Target, a thiamine phosphate synthase/TenI domain-containing protein from Alphaproteobacteria: MKRNLTEISKELNRQSGFEGKASVIFITDRHAQPYPENIVSELPVGSMVIMRDYDDENRAELGRALGYICKARNLKFIVAGDYTLCLMLEADGIHLPETMMDQARDIRDERPDYFITAAAHDEKAIKKATELGIDALLVGPVFPTKSHPETFNDPDSVIGPERFKKICHKYQIPIYALGGVNSQSINEITNSGAAGIAAIRGL

Starting binder, a 115-residue nanobody: QVQLQESGGGLVQAGGSLRLSCAVSGIIFSLYNMYWYRQAPGKQRELVAIILSNGATYYADSAKGRFTISRDNTKNTVYLQMDNLKPEDTAVYYCNARGSRSDYWGQGTQVTVSS

Predicted complex (target, then binder):
């Protein structure tokens, strides 16, 4: 019997001890999923939405629509990379790409209530994120992914499930698996300690 | 050529009702999410209501309980029923179609609510 990605991620979340946190993070990318509103309207209650779409000429309008849908659906709405836009859209928090992680303390000081996520691609970045008081980490790529085609030909360009498990057990922060996670690869990270998955596609 | 044409605006007393329509041509209407926005003088344009291609609807807090968005895919038309209107609802109302690669906007229709 085939199980969908969100059902398996809920099991992963339950195993992690982070049951009060989202089990699924949807990351918008209109080139990959042109109708993010439709995806968000069907996500499980308690999921998180991170609006990326940095170069969308109507980014603020997209964010307003996603924010209203998230509120109606009891989803956490996060805006990537732009603190002023987070405030304007009344987002629940901000996502910091790895290059912006140093902004975390200033944001925390101004908004102690914000949920702050960050991307991390190696253990140095993960350690830095825990020291900065980041609330959750997106760690990847765990598996080869079309978003980074080089990952199919270079095993050193992905973290892999065994190292991912070690990272999740070492750190006390909610960690979400990012990159190449689908209904088959997710089975390699069960009992990993991950809080869930983050995905652009497949949801 | 894609065209979005709003109609149904006008002057109405507070407590009254209006029904806005937006006729759409030049796209496969059933595939598009549809939106109503409004802009009052000196203010930023704000989202009022959303209807997705699957029929799901969402509303700004200012519109909940008073406004109803609907669509008729056989007539390529989206509607905004506005009840219990207030002076603060005075604005130009725009319909918007959000597609996979392009967003389209109407010219707008004026709604004026007198006290």
């Amino acid at each position: 019997m085939k199980r969908n990605l969100t059902e398996i991620s809920k099991e992963l979340n339950r195993q992690s001890g982070f049951e009060g946190k989202a089990s699924v993070i949807f990351i918008t990318d209109r080139h990959a999923q042109p109708y993010p509103e439709n995806i968000v309207s069907e996500l499980p209650v308690g999921s998180m939405v991170i609006m990326r779409d940095y170069d969308d000429e109507n980014r603020a309008e997209l964010g307003r629509a996603l924010g209203y849908i998230c509120k109606a659906r009891n989803l956490k709405f996060i805006v990537a990379g732009d603190y002023t836009l987070c405030l304007m859209l009344e987002a629940d928090g901000i996502h910091l790409p790895e290059t912006m992680m140093d902004q975390a303390r200033d944001i925390r000081d101004e908004r102690p209530d914000y949920f702050i996520t960050a991307a991390a691609h190696d253990e140095k970045a993960i350690k830095k994120a825990t020291e900065l008081g980041i609330d959750a980490l997106l760690v990847g790529p765990v598996f080869p992914t079309k978003s980074h085609p080089e990952t199919f030909n270079d095993p050193d360009s992905v973290i892999g499930p065994e190292r991912f498990k070690k990272i999740c057990h070492k750190y006390q922060i909610p960690i979400y698996a990012l990159g190449g996670v689908n209904s088959q690869s997710i089975n390699e990270i069960t009992n990993s300690g991950a809080a869930g998955i983050a995905a652009i596609r497949g949801l | 050529q894609v065209q979005l044409q709003e109609s149904g605006g006008g002057l109405v007393q507070a407590g009254g009702s209006l029904r806005l329509s937006c006729a759409v041509s030049g796209i496969i209407f059933s595939l598009y999410n549809m939106y109503w926005y409004r802009q009052a003088p000196g203010k930023q344009r704000e989202l009022v209501a959303i209807i997705l291609s699957n029929g799901a609807t969402y509303y700004a807090d200012s519109a909940k309980g008073r406004f109803t968005i609907s669509r008729d895919n056989t007539k390529n038309t989206v509607y905004l029923q506005m009840d219990n209107l207030k002076p603060e609802d005075t604005a130009v109302y725009y319909c918007n179609a959000r597609g996979s690669r392009s967003d389209y906007w109407g010219q707008g229709t004026q709604v004026t609510v007198s006290s």

The site was mostly helical. The nanobody's CDR2 and nearby framework covered a largely nonpolar patch formed by target Ala65, Tyr68, Ile69 and Ala72. CDR1 and CDR2 met the polar target pair Glu37 and Asn38, while CDR3 reached target loop residues Arg30, Pro34, Tyr35 and Asn58. Numbering is sequential along each chain, with no antibody scheme applied. However plausible they look, all the structures and binding effects here were computed, and none was measured. Each design was compared with its parent, meaning the best design up to that point.

The first design, bearing Y58L in CDR2, was predicted to engage the target far less tightly than the parent. Binder Tyr58 had rested against target Ser41, Ile69 and Ala72, and with leucine there the complex could not be modelled with confidence. Leucine is hydrophobic but shorter and lacks a flat ring, so this surface may have needed the shape and reach of tyrosine. The parent was kept.

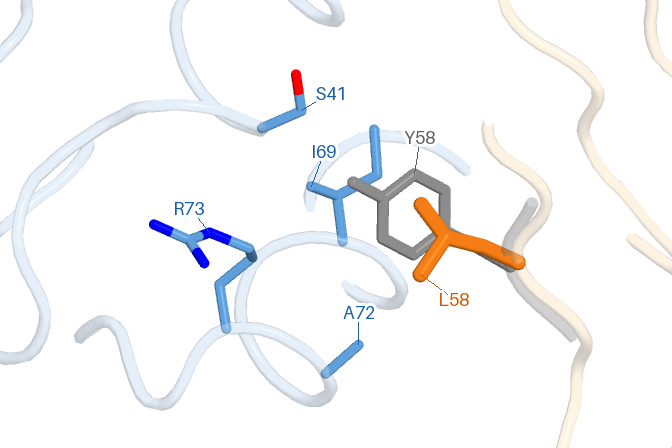
Y58L beside target Ser41, Ile69, Ala72 and Arg73, with the old side chain in gray, the new one in orange and target residues in blue. Dashes in these pictures mark polar contacts in a single prediction; the text goes by what most predictions agree on, which may be fewer bonds.

Next came S53N, also in CDR2. Predicted affinity worsened, and the replacement was dropped. Both the serine and the asparagine hydrogen-bonded to target Asn38, so the contacts did not explain the loss. Possibly the larger amide was harder to fit where a small hydroxyl had been enough.

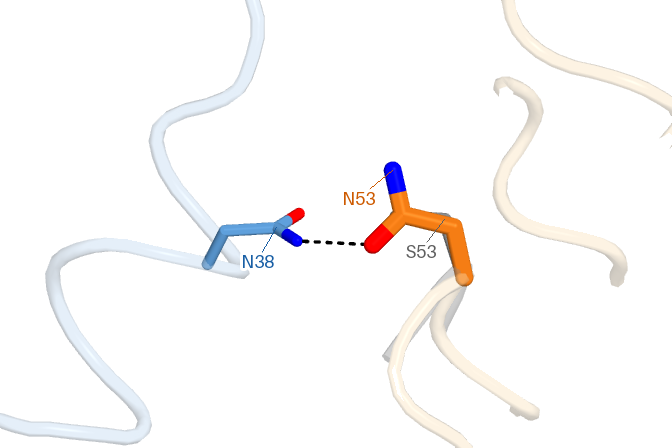
S53N beside target Asn38.

Y35R in CDR1 made the nanobody bind far worse in the prediction. Binder Tyr35 had hydrogen-bonded to target Glu37, and the arginine variant had no reliable placement. Arginine can pair with glutamate in principle, but a long, flexible side chain may be a poor substitute for a ring that holds its hydroxyl in a fixed spot. The tyrosine stayed.

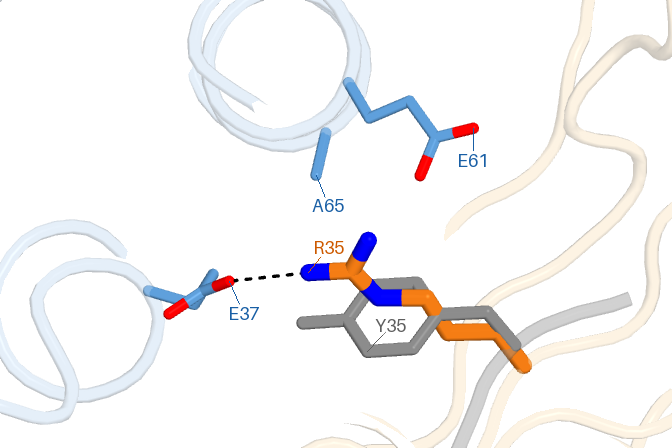
Y35R with target Glu37, Glu61 and Ala65.

In the Y58K design, modelled binding was far weaker than in the parent, which was retained. No trustworthy pose emerged to compare with the tyrosine's packing against target Ser41, Ile69 and Ala72. Losing the ring was a likely cause, and a charged amine would also be costly to bury against isoleucine and alanine.

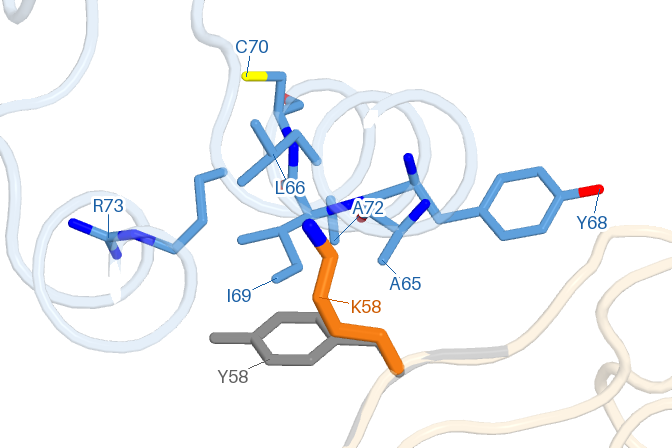
Y58K, with the variant laid onto the parent's pose, near target residues including Tyr68, Ile69, Ala72 and Arg73.

The design combining Y35A in CDR1 with D103N in CDR3 was expected to hold the target far less tightly than the parent. Binder Ala35 lost the hydrogen bond to target Glu37 and found no lasting contact, whereas binder Asn103 kept the hydrogen bond to target Asn58 and also packed against it.

Elsewhere, binder Tyr37 and Trp105 picked up contacts with target Glu61, binder Ile50 reached target Ile69, and binder Leu47 lost target Ala65. The missing tyrosine looked the likelier culprit, but neither replacement was tested alone. Both were discarded.

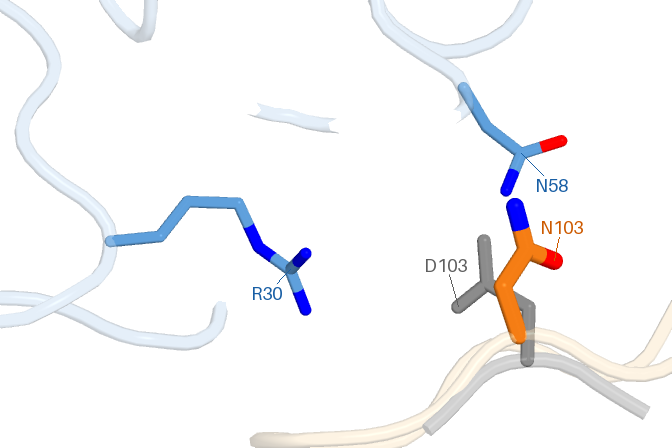
D103N with target Arg30 and Asn58.

Y58D in CDR2 was then paired with R98P in CDR3. Predicted affinity was roughly maintained, and the parent stayed. Binder Asp58 had no stable contact in place of the tyrosine's packing. Binder Arg98 had formed a salt bridge with target Glu37 while lying against the like-charged target Arg30, but Pro98 sat against target Thr84 and Met88, outside the original site.

The nanobody had adopted a different pose. The tie therefore compared different interfaces and did not show that the original one could do without Tyr58.

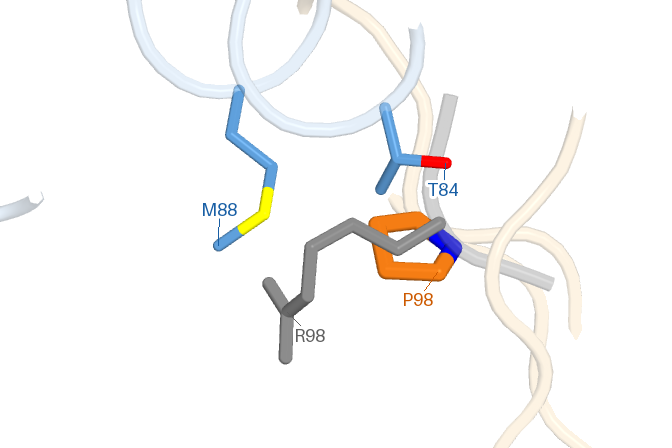
R98P with target Thr84 and Met88, with the parent laid onto the new pose.

N33Q in CDR1 made computed binding far worse and was rejected. The glutamine kept the asparagine's hydrogen bond to target Asn38 and added packing against target Tyr35. The binder's own Tyr35 also gained contact with target Ala65, and binder Asn54 bonded to target Ser41. These gains did not account for such a drop. Perhaps the extra methylene could be accommodated only by straining the surrounding fit.

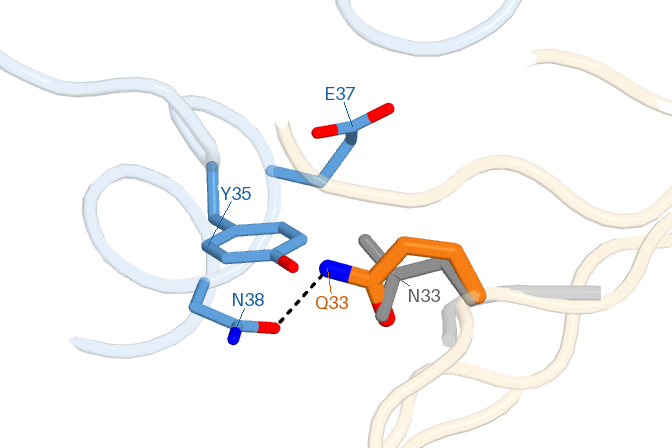
N33Q with target Tyr35, Glu37 and Asn38.

With G99A and S100A together in CDR3, predicted binding was about as strong as in the parent, so the pair was not adopted. Binder residue 99 kept its backbone hydrogen bond to target Arg30. Binder Ala100 still lay against target Pro34 but lacked the serine's contact with target Tyr35. The loop seemed to tolerate these small side chains, although opposing effects could have cancelled.

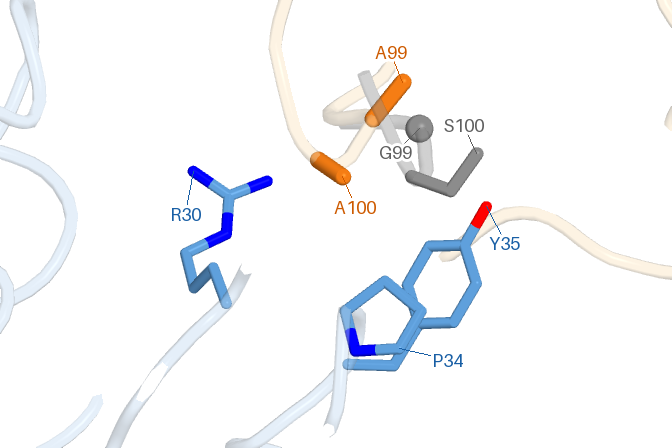
G99A and S100A with target Arg30, Pro34 and Tyr35.

The design bearing N33K and S100V was predicted to grip the target far less tightly than the parent, and it gave no dependable pose. Binder Asn33 had bonded to target Asn38, and binder Ser100 had touched target Pro34 and Tyr35. A long lysine could have failed for the same reason as glutamine, or the branched valine could have crowded the target loop. The effects could not be separated, and neither replacement was kept.

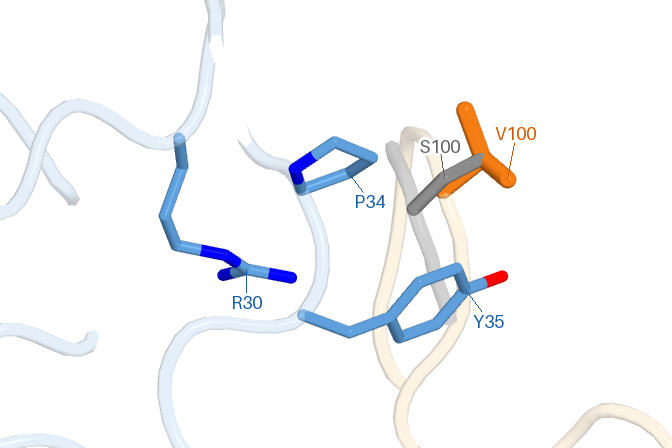
S100V, with the variant laid onto the parent's pose, beside target Arg30, Pro34 and Tyr35.

L52V in CDR2 followed. Modelled affinity worsened. Binder Leu52 had spanned target Glu37 and Asn38, while the shorter valine reached only Asn38. New contacts appeared from binder Ile50 to target Ile69, binder Asn54 to target Ser41, and binder Tyr58 to target Arg73, but apparently did not compensate. Leucine, which was retained, may have helped by covering the glutamate that binder Tyr35 bonded to.

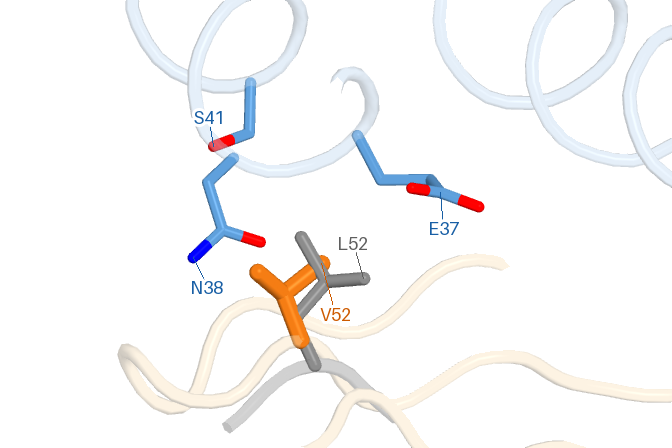
L52V with target Glu37, Asn38 and Ser41.

S102D in CDR3 made the nanobody bind better in the prediction, and this design became the parent. Neither serine nor aspartate had a persistent contact with the target. The only new feature was that binder Asp103 lay near target Glu61, a like-charge pairing that would ordinarily be unfavorable. The contacts thus left the gain unexplained, though an indirect effect on the shape of CDR3 was possible.

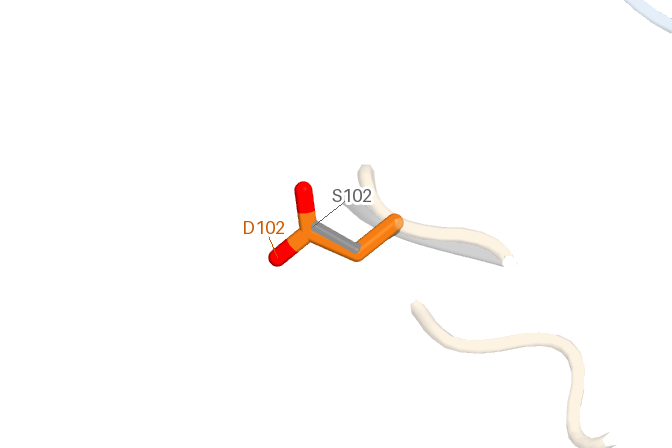
S102D, with no target residue close enough to be drawn.

In the design adding I50L and Y58L in CDR2, computed binding was far weaker than in the new parent. Binder Ile50 had rested on target Ala65, and in this parent binder Tyr58 covered target Ser41, Ile69, Ala72 and Arg73. The variant could not be placed reliably and was dropped. Since Y58L alone had already been very damaging, this result said little about leucine at position 50.

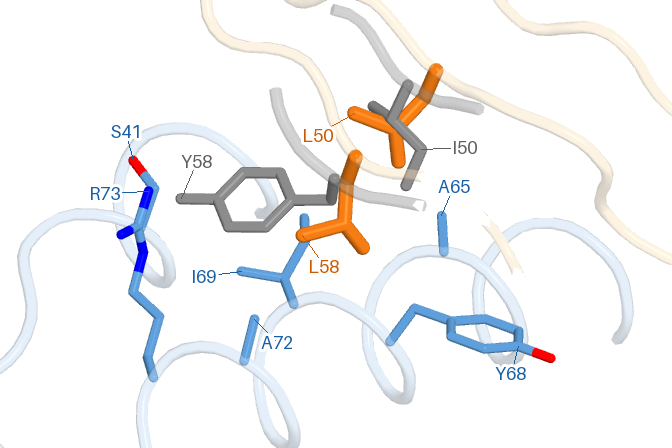
I50L and Y58L with target Ser41, Ala65, Tyr68, Ile69, Ala72 and Arg73.

The design carrying T57A in CDR2 and S100A in CDR3 was predicted to engage the target more tightly than the parent. Binder residue 57 made no consistent target contact before or after. In the parent, binder Ser100 had touched target Pro34 and made a backbone hydrogen bond to target Tyr35. Ala100 kept both, adding packing against that tyrosine and a backbone hydrogen bond to target Arg30.

A methyl group suits proline and aromatic rings, and it may have let the backbone settle closer. Still, T57A could have contributed, and S100A had brought no gain when paired with G99A. Both replacements were carried forward with S102D as the new parent.

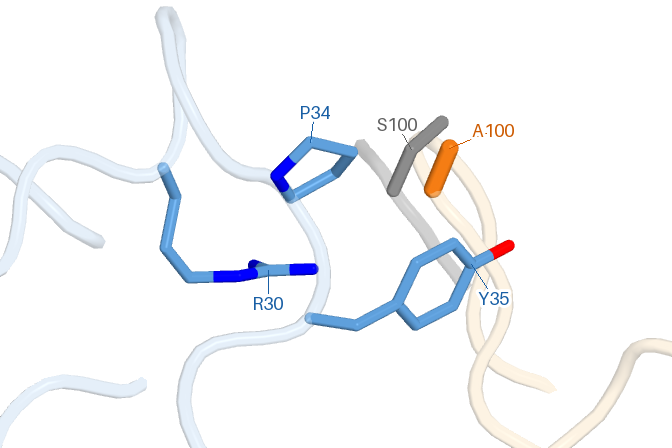
S100A with target Arg30, Pro34 and Tyr35.

G99S in CDR3 made predicted binding far worse. The serine kept the backbone hydrogen bond to target Arg30 and leaned on target Tyr35. However, binder Ala100 lost its backbone bonds to both residues, and binder Tyr58 lost touch with target Arg73. Alanine had been tolerated at position 99 in an earlier pairing, so serine's extra bulk or polarity, or a closer-fitting loop in this parent, may have been the problem. The glycine stayed.

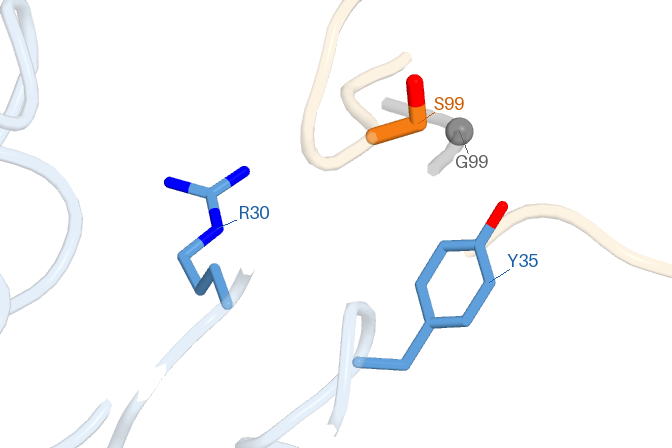
G99S with target Arg30 and Tyr35.

L31I in CDR1 was tried with R101P in CDR3. Expected affinity worsened, and both were dropped. Binder residue 31 only grazed target Tyr35 in either form, and residue 101 had no regular partner. Yet binder Ala100 again lost its backbone hydrogen bonds to target Arg30 and Tyr35. Proline restricts the backbone of the residue before it, which made R101P a reasonable suspect, though it was not isolated.

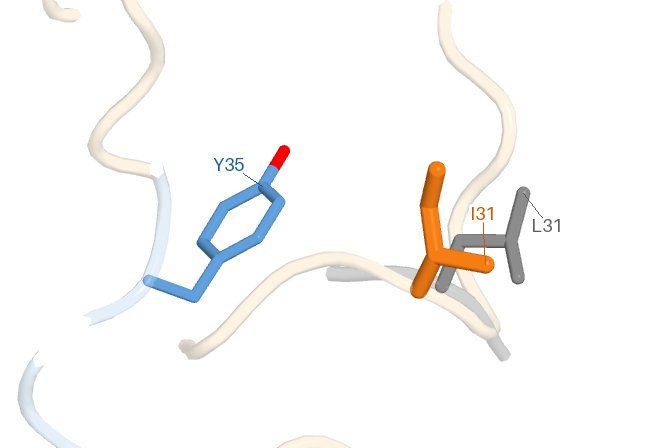
L31I beside target Tyr35.

With S53T and N54L in CDR2, modelled binding was about as strong as in the parent, which was kept. Binder Thr53 preserved a hydroxyl and the hydrogen bond to target Asn38. Binder Asn54 had only brushed target Asn38, Ser41 and Glu42, and Leu54 made no sustained contact. Binder Leu31 gained a backbone hydrogen bond to target Tyr35, and binder Tyr58 a hydrogen bond to target Ser41, without any clear net benefit.

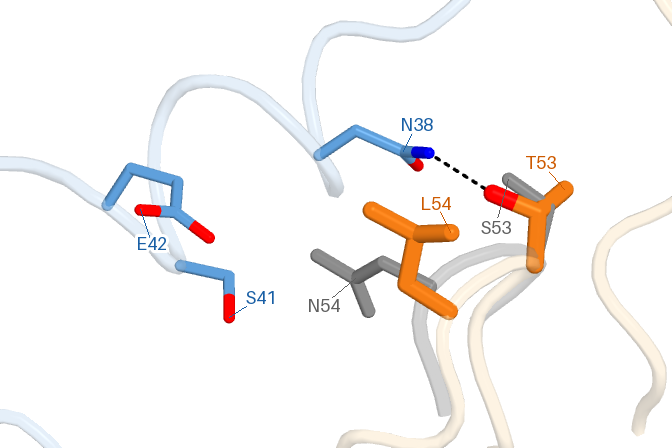
S53T and N54L with target Asn38, Ser41 and Glu42.

The best design overall carried T57A, S100A and S102D. It was predicted to bind far better than the starting nanobody, and its interface was modelled with confidence.

Final sequence: QVQLQESGGGLVQAGGSLRLSCAVSGIIFSLYNMYWYRQAPGKQRELVAIILSNGAAYYADSAKGRFTISRDNTKNTVYLQMDNLKPEDTAVYYCNARGARDDYWGQGTQVTVSS

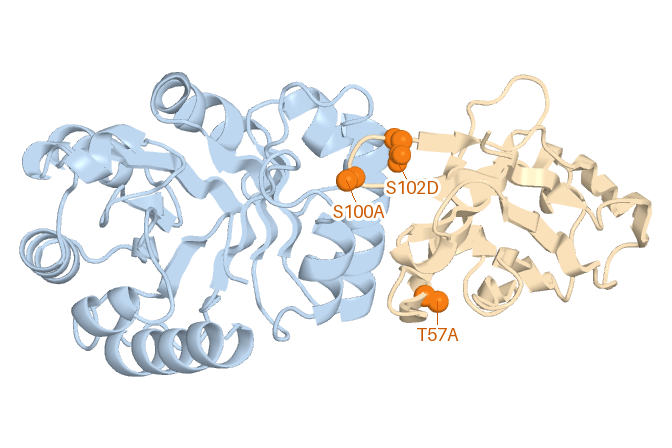
The whole final complex, with the target in pale blue, the binder in pale orange and the side chains changed by T57A, S100A and S102D as orange spheres.

On this target's helical patch, the predictions favored tyrosine at binder position 58, lying across target Ser41, Ile69, Ala72 and Arg73. Nonpolar binder Leu47, Ile50 and Ala60 covered the surface around target Ala65 and Tyr68, and binder Asp61 formed a salt bridge with target Lys71, though none of those was varied alone. Around target Glu37 and Asn38, the predictions favored neutral hydrogen-bonding groups of the proper length: binder Asn33, Tyr35 and a small hydroxyl at 53, with Leu52 packed alongside. Against target Arg30, Pro34 and Tyr35, they favored small binder residues, Gly99 and Ala100, making backbone hydrogen bonds, in a design that also had the noncontacting Ala57 and Asp102.

The predictions argued against leucine or lysine at binder position 58, giving up the tyrosine at 35, lengthening 33, shortening 52, asparagine at 53 and serine at 99. Proline at 101 was also suspect. Extra contacts were a poor guide on their own, since several designs gained them and still lost predicted affinity.